Substitutions in an antibody Fv against an SMP-30/gluconolaconase/LRE-like protein

The target was an SMP-30/gluconolaconase/LRE-like protein from Pseudomonadota: MNRLGRDEPLPPQMQGRWIGADDPLSELVVNGGTITCFGSVVNYDHKVIIEKDGALTVGLGVDDDSRIDDFQRENITGLVITPDGRFVVYNVRFGLEFVRPTP

The starting Fv, numbered sequentially along each chain (H: marks heavy, L: light, and target residues have no prefix), was: VH: EVQLVQSGAEVKKPGASVKVSCKASGYTKDSQIMHWVRQAPGQGLEWIGGILPLIDLAFYRRKFQGRVTMTADTSTSTVYMELSSLRSEDTAVYYCARGSGSSGAFYYWGQGTLVTVSS VL: DVQVTQSPSSLSASVGDRVTITCRSSESLPEIYGKIYFSWYLHKPGKAPQLLIYEASKRASGVPDRFSGSGSGTDFTLTISSLQPEDFATYYCQQISYPPLTFGQGTKVEIK

The two are predicted to dock like this:
Amino acid sequence: MNRLGRDEPLPPQMQGRWIGADDPLSELVVNGGTITCFGSVVNYDHKVIIEKDGALTVGLGVDDDSRIDDFQRENITGLVITPDGRFVVYNVRFGLEFVRPTP
Amino acid sequence: EVQLVQSGAEVKKPGASVKVSCKASGYTKDSQIMHWVRQAPGQGLEWIGGILPLIDLAFYRRKFQGRVTMTADTSTSTVYMELSSLRSEDTAVYYCARGSGSSGAFYYWGQGTLVTVSS
Amino acid sequence: DVQVTQSPSSLSASVGDRVTITCRSSESLPEIYGKIYFSWYLHKPGKAPQLLIYEASKRASGVPDRFSGSGSGTDFTLTISSLQPEDFATYYCQQISYPPLTFGQGTKVEIK
């Protein structure tokens, strides 16, 4: 598995604007390597892209070990698209399902 | 209504392993984290870890790292926690609990599973 | 790890009393995504824990309005405005801001 920098884009399937499946006021925007969750930019340094069992997962990390605790407190730490196309972002506290906005 | 039903009580010898199941029924989502919490006799609640069943991704408290494995079977809405190398101090009631939305609060709890470790 | 220290460890009270339980976090718990990740639970012997308060101050569904939570940063309080017979139990606070998701050690509320 290779670490990719912040500037490398997330997978094409994750790009664009998303809203919470259970809360349309919750917004997630992916633009290249930039992730804005609930209006706040996720401050990560690198990502790992993993394909397993048809799921596509992006794990987010920070390069400086002294920042790991703050990162985990303040941010989501992963994004996943399932084989059936469900998009979930997560940390240890929660998983939240996102869908494309309806026209 | 969501219900979490756990497997029955277990008696184990030191050095053995135990695998506890937690089955969700009612309206439930595999995108929410299922947590495991234990309570030893006379003690408070202790978080062990949790699992995101959707991708079988587990998070473990460091103290349990290497001894605990959490897995999920989304086809049966069941998660499992296996604790190995049991010691007498692992005697406890083990609970599963489901996180809720973006608040992460433990809204639904299983009935508990007593695991007794004795020689 | 963030430690959460709960006080008192136990208390005796009568039906109708106002009860206050406090928790102090070893680190300030910031507001993240507009939320304070702090919860309170009620636990009776032989039963599963029951969520009372989430996000520091919001009552869970079905919880009577005599239960209220407050606090931010390091200091959190659960208040029972008029104790009822069914409220004699052990109460736990929990921080869910930072793994491991630690509980306070509990406050046993006993009949006087």

All structures and binding outcomes here were computed, and none was checked by experiment.

The L:Y98D mutant brought no predicted gain or loss in binding, so the starting Fv remained the best design so far. In CDR-L3, L:Tyr98 had hydrogen-bonded to the target's Asp69 and rested against both Asp69 and Arg73. The aspartate formed a salt bridge with Arg73, and L:Pro30 also came into contact with that arginine, but the new negative charge sat close to Asp69. On a helix presenting both charges, attraction and repulsion probably offset each other.

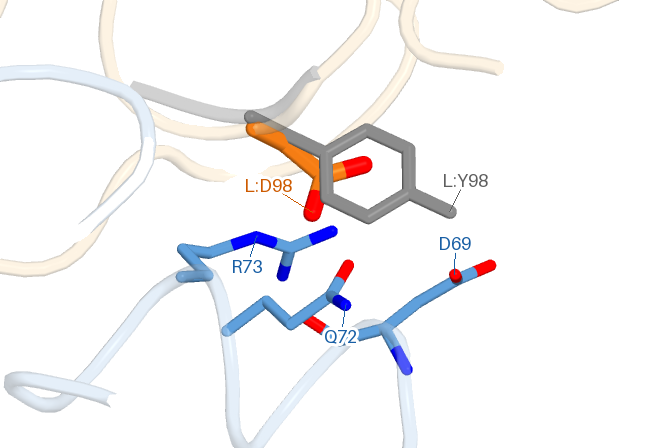
L:Y98D beside target Asp69, Gln72 and Arg73, with the old side chain in gray, the new one in orange and target residues in blue. Dashes in these pictures mark polar contacts in a single prediction; the text counts only contacts that most of the models share.

The H:D30Y mutant was predicted to form a looser complex than the best design so far, and was dropped. H:Asp30 in CDR-H1 had made a salt bridge with Arg86 on a target strand, whereas the tyrosine only grazed that residue. A neutral ring cannot supply a countercharge, which likely explains the loss. The neighboring hydrogen bond from H:Ser31 to Glu97 disappeared as well.

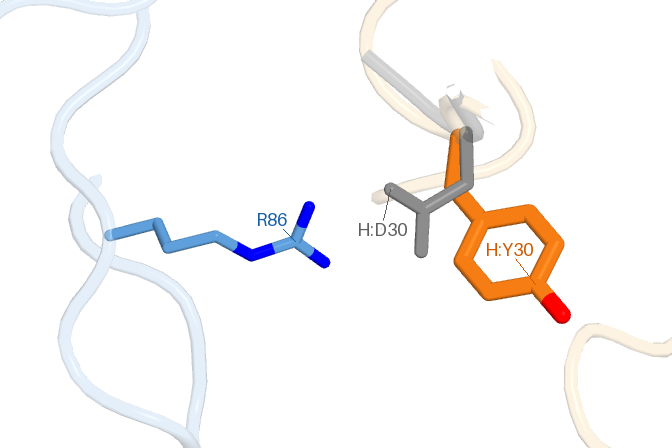
H:D30Y beside target Arg86.

Under H:F59H, the predicted affinity hardly moved, and the phenylalanine stayed. H:Phe59 in CDR-H2 had lain against Tyr90 and Val92, while the smaller, more polar histidine kept only the Val92 contact. Tyr90 was also covered by H:Leu52, H:Ile55 and H:Leu57, which may be why the change cost so little.

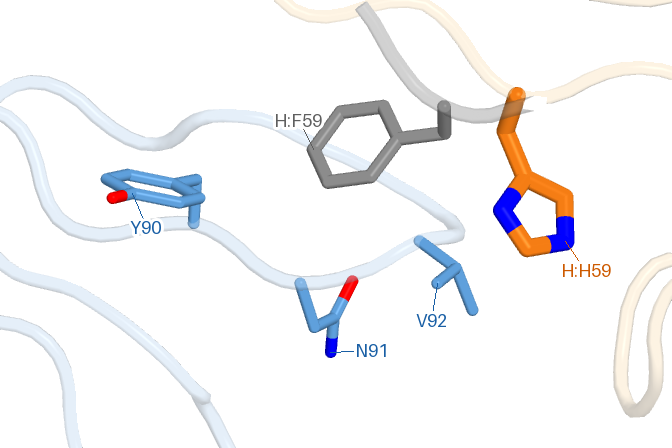
H:F59H with target Tyr90, Asn91 and Val92.

With H:G101I, the modelled complex seemed far more loosely bound, and the substitution was discarded. H:Gly101 in CDR-H3 had just brushed Phe94 and Leu96. The mutant could not be placed reliably on the target, so there were no new contacts to interpret. A branched side chain may not have fitted, or the loop may have needed backbone angles that glycine adopts more easily.

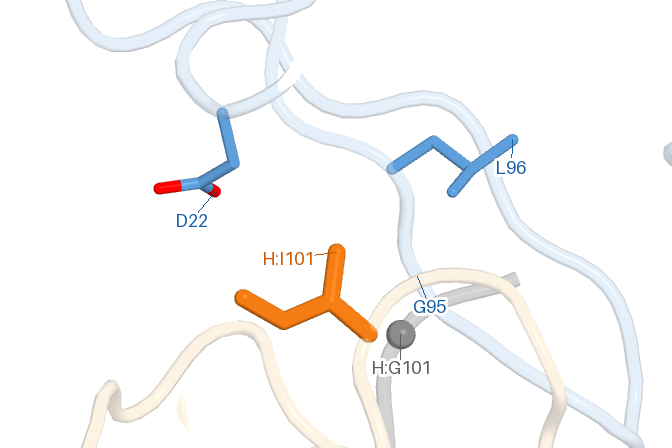
H:G101I with target Asp22, Gly95 and Leu96.

Once H:S31H was introduced, the Fv was predicted to bind much as before, so the serine was retained. H:Ser31 in CDR-H1 had touched Val88 and hydrogen-bonded to Glu97. Histidine hydrogen-bonded to Arg86 instead and lay across Val88, Leu96 and Glu97. The site apparently had room for a larger polar residue, but the wider contact and change of partner amounted to an even trade.

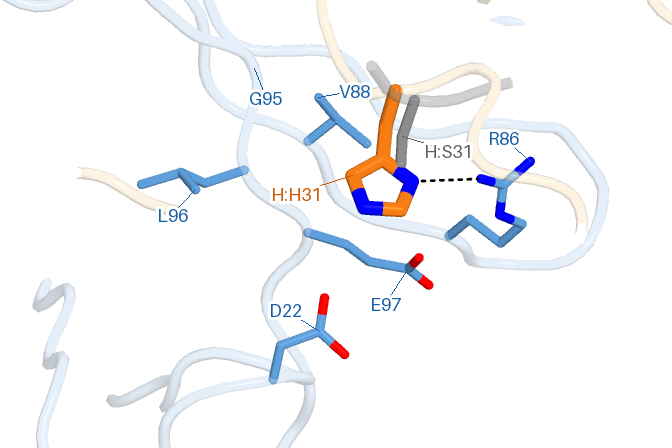
H:S31H among target residues including Arg86, Val88, Leu96 and Glu97.

With H:I33G, the Fv was expected to bind less tightly, and the mutant was set aside. H:Ile33 in CDR-H1 had nestled against Val92 and Phe94, and the glycine version gave no dependable binding arrangement. Removing the side chain presumably took away hydrophobic cover from those residues, and may also have made the local backbone more flexible.

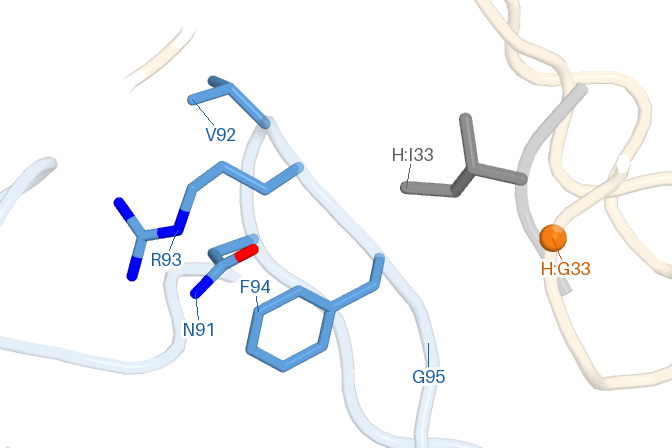
H:I33G with the target stretch from Asn91 to Gly95.

The H:I55W mutant was predicted to bind far worse and was dropped. H:Ile55 in CDR-H2 had sat against Val80 and Tyr90, both on target strands. With tryptophan, the position of the Fv on the target became uncertain. Both side chains are hydrophobic, so the likelier problem was shape, with the indole too bulky for a space that suited isoleucine.

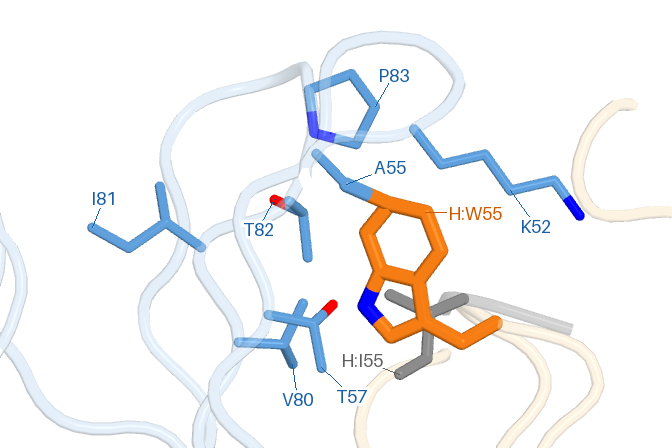
H:I55W among target residues including Thr57, Val80 and Thr82.

The complex with the H:S31K mutant was computed to be weaker than that of the best design so far, so the serine again stayed. Lysine kept the Val88 contact and replaced the hydrogen bond to Glu97 with a salt bridge, but it also brought a positive charge close to Arg86. Since the bulky but mostly neutral histidine had been tolerated, repulsion seemed a better explanation than size. A new salt bridge has to be weighed against the other charges around it.

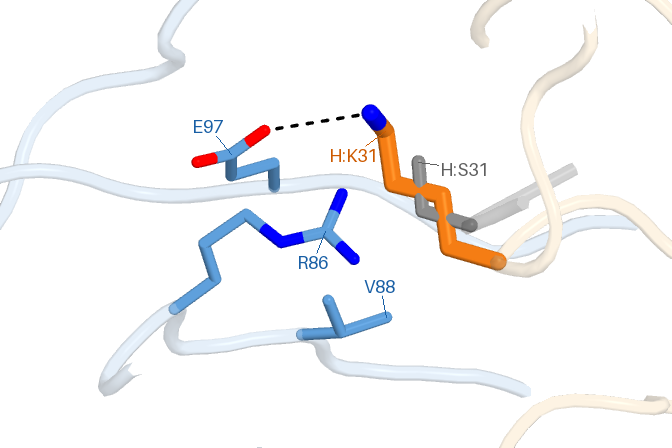
H:S31K with target Arg86, Val88 and Glu97.

Under L:L101G, the computed affinity stayed about level, and the substitution was not carried forward. L:Leu101 in CDR-L3 had made only glancing contact with Val92. Glycine had no consistent target contact, while L:Ile96 settled against Arg93. The leucine probably contributed little in this background, or the new contact made up for its removal.

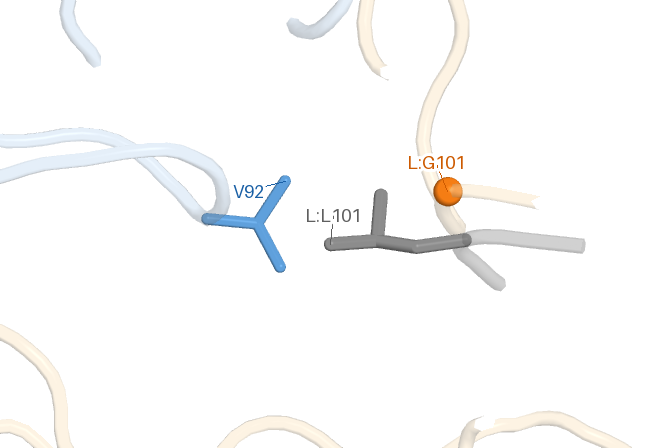
L:L101G beside target Val92.

With L:S97H, the modelled complex seemed about as tightly bound, leaving the best design so far unchanged. Both serine and histidine at this CDR-L3 position hydrogen-bonded to Arg93 through their backbone, which plausibly made the side chain a minor matter. Framework residue H:Trp47 lost its contact with Val92 without an evident penalty.

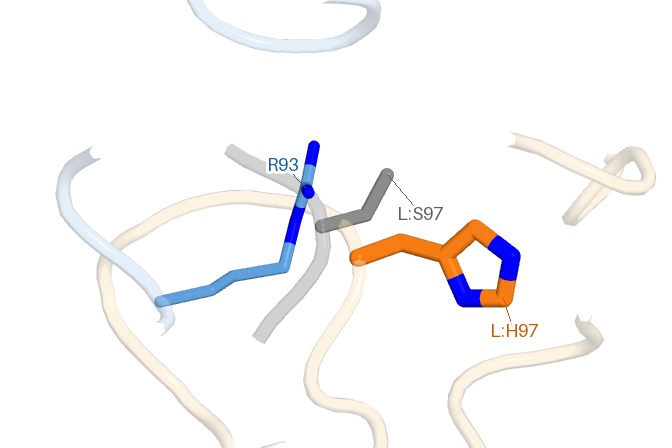
L:S97H beside target Arg93.

Once L:I96L was introduced, the Fv was predicted to bind more tightly, and this mutant became the best design so far. Isoleucine and leucine at this CDR-L3 position both only skimmed Arg93, so the contacts did not explain the gain. Moving the branch point away from the backbone might have helped the loop settle, but that is a guess.

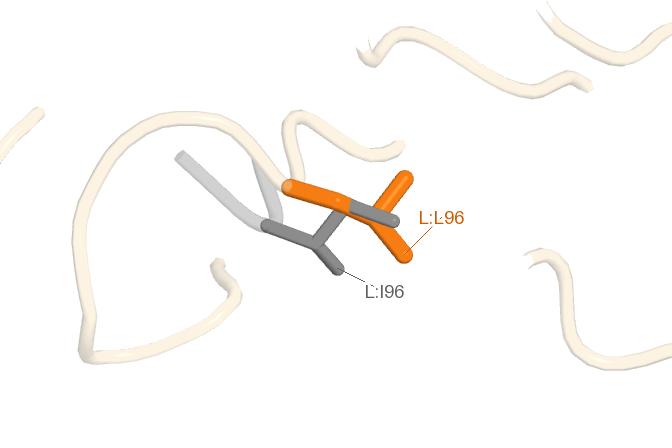
L:I96L, with no target residue near enough to be drawn.

With H:Q32N added to the L:I96L design, the Fv was expected to bind about as tightly, and the asparagine was not kept. H:Gln32 in CDR-H1 had hydrogen-bonded to the backbone of Gly95, which the shorter amide scarcely reached. That hydrogen bond therefore appeared to be worth little.

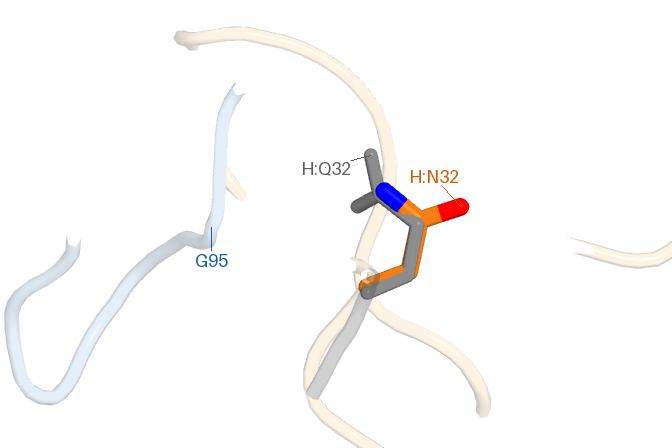
H:Q32N beside target Gly95.

The H:I55V mutant was predicted to bind worse and was discarded. Valine still touched Val80 and Tyr90, as isoleucine had. Elsewhere, however, H:Trp47 came away from Val92, H:Phe59 came away from Asn91, and the salt bridge between L:Glu27 and Arg73 was lost. The shorter side chain may have filled its site less well and shifted how the Fv sat. Together with the tryptophan result, this suggested a narrow size preference.

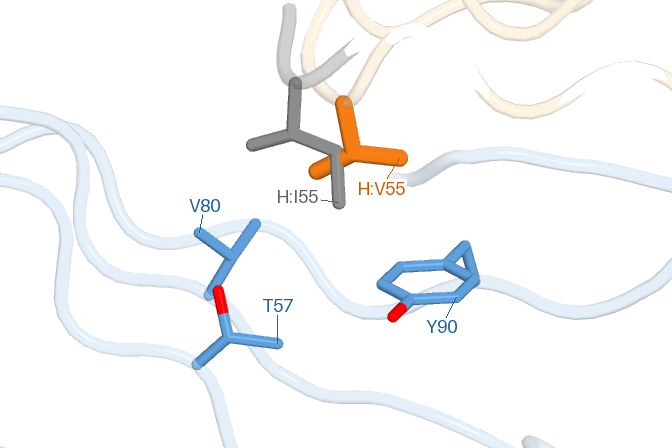
H:I55V with target Thr57, Val80 and Tyr90.

The H:F106Y mutant was predicted to form a tighter complex than the best design so far, and the substitution was carried forward with L:I96L. Neither ring at this CDR-H3 position made lasting contact with the target, so direct contacts offered no explanation. The added hydroxyl could have acted within the Fv, perhaps by steadying the loop.

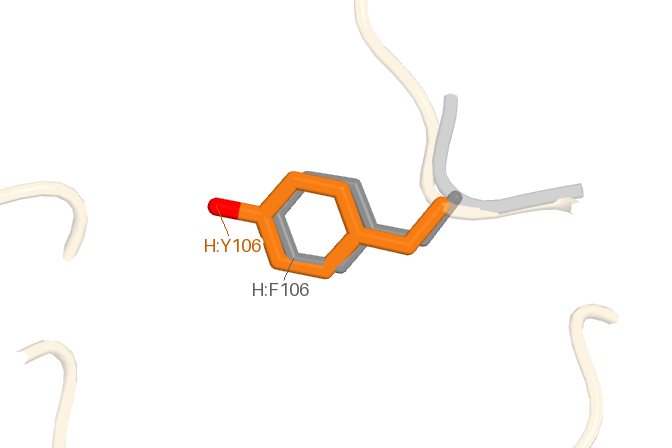
H:F106Y, with no target residue near enough to be drawn.

Under H:I55V, now tried on the L:I96L+H:F106Y design, the predicted affinity fell, and isoleucine was retained. This time valine held on to Val80 but no longer reached Tyr90. The contacts lost differed between the two backgrounds while the outcome agreed, which strengthened the inference that valine was too small for this site.

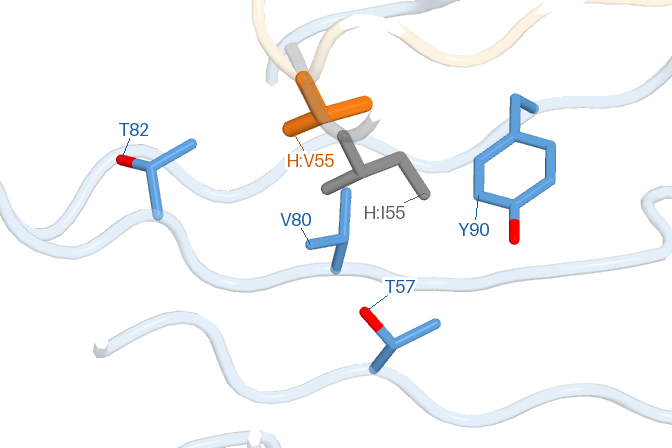
H:I55V with target Thr57, Val80, Thr82 and Tyr90.

With H:Q32E, the modelled complex seemed more tightly bound, making L:I96L+H:F106Y+H:Q32E the best design so far. In this background both glutamine and glutamate merely brushed Gly95, although over in the light chain L:Tyr98 gained contact with Asp69. The local contacts did not account for the improvement. As the neutral asparagine had made no real difference, the negative charge may have mattered, through longer-range electrostatics or an effect on loop shape.

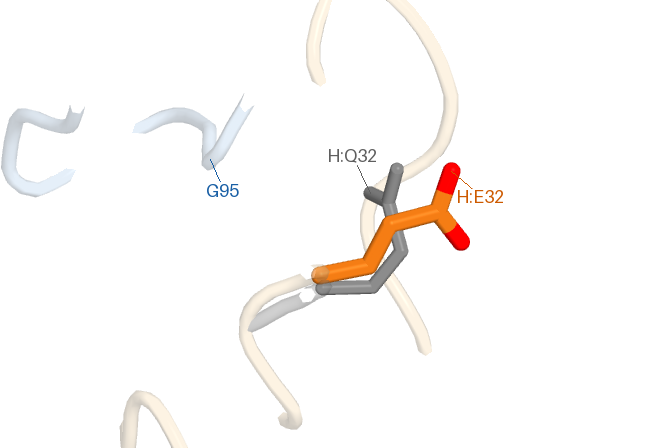
H:Q32E beside target Gly95.

Once H:D30S was introduced into that design, the Fv was predicted to bind far more loosely, and the aspartate stayed. Serine still hydrogen-bonded to Arg86, but the salt bridge made by H:Asp30 was gone. A large neutral residue and a small one had now both fared worse here, pointing to the negative charge as the important feature.

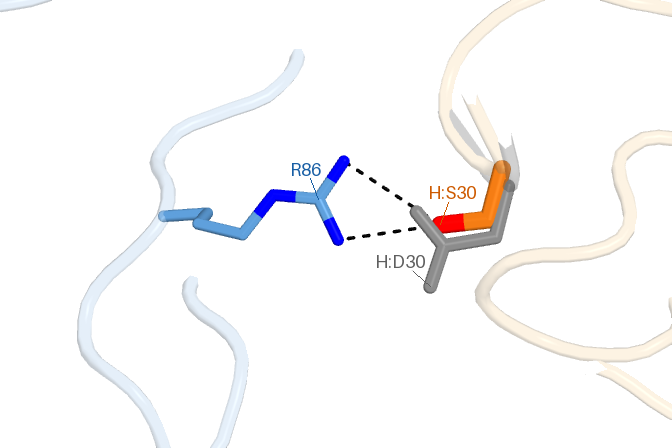
H:D30S beside target Arg86.

With H:S102F, the Fv was expected to bind about as tightly as before, and the substitution was not adopted. H:Ser102 in CDR-H3 had contacted Leu96, and phenylalanine extended this to Phe38 and Phe94, while L:Tyr33 lost its contact with Asn75. The extra aromatic packing may have been offset by that loss or by the cost of accommodating the ring.

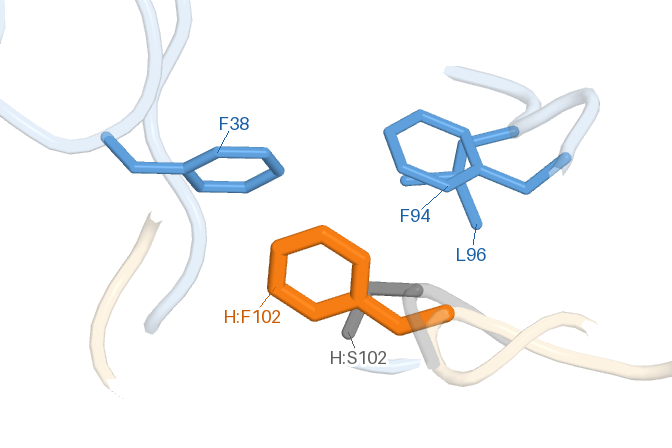
H:S102F with target Phe38, Phe94 and Leu96.

The best design overall was L:I96L+H:F106Y+H:Q32E, which had a confidently modelled interface and was predicted to bind far better than the starting Fv: VH: EVQLVQSGAEVKKPGASVKVSCKASGYTKDSEIMHWVRQAPGQGLEWIGGILPLIDLAFYRRKFQGRVTMTADTSTSTVYMELSSLRSEDTAVYYCARGSGSSGAYYYWGQGTLVTVSS VL: DVQVTQSPSSLSASVGDRVTITCRSSESLPEIYGKIYFSWYLHKPGKAPQLLIYEASKRASGVPDRFSGSGSGTDFTLTISSLQPEDFATYYCQQLSYPPLTFGQGTKVEIK

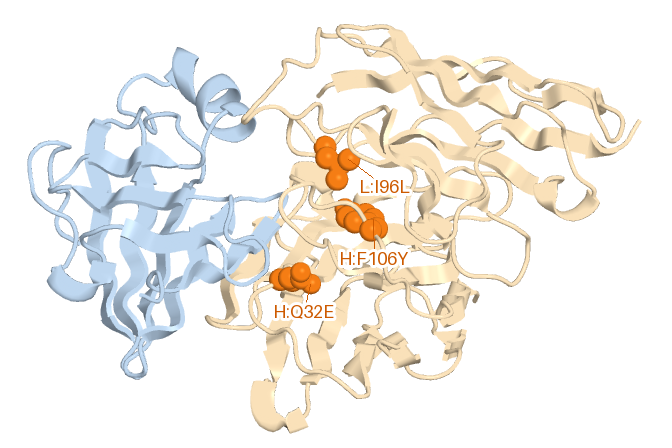
The whole final complex, with the target in pale blue, the Fv in pale orange and the side chains of H:Glu32, H:Tyr106 and L:Leu96 as orange spheres.

Against this target, the predictions favored well-fitted hydrophobic side chains over Val80, Tyr90, Val92 and Phe94, with matching charges nearby. The clearest preferences were for a negative charge at H:Asp30 facing Arg86, a medium-sized aliphatic group at H:Ile55, hydrophobic bulk at H:Ile33, and glycine at H:Gly101. They also favored L:Leu96, H:Tyr106 and H:Glu32, possibly for indirect reasons, although L:Leu96 did rest against Arg93 in the final model.

That model also included salt bridges from H:Lys29 to Asp22 and from L:Glu27 to Arg73, the CDR-H2 leucines over Thr82, Val88 and Tyr90, L:Tyr33 against Phe38, and L:Tyr37 against Arg93 and Phe94. These binder positions were never substituted, so their importance went untested. H:Phe59, H:Ser102, L:Ser97, L:Tyr98 and L:Leu101 each tolerated the replacement tried, and H:Ser31 accepted histidine.

The predictions argued against neutralizing H:Asp30, putting a positive charge near Arg86, enlarging or shortening H:Ile55, stripping the side chain from H:Ile33, and adding bulk at H:Gly101. They favored keeping those features intact while making conservative substitutions in the loops around them.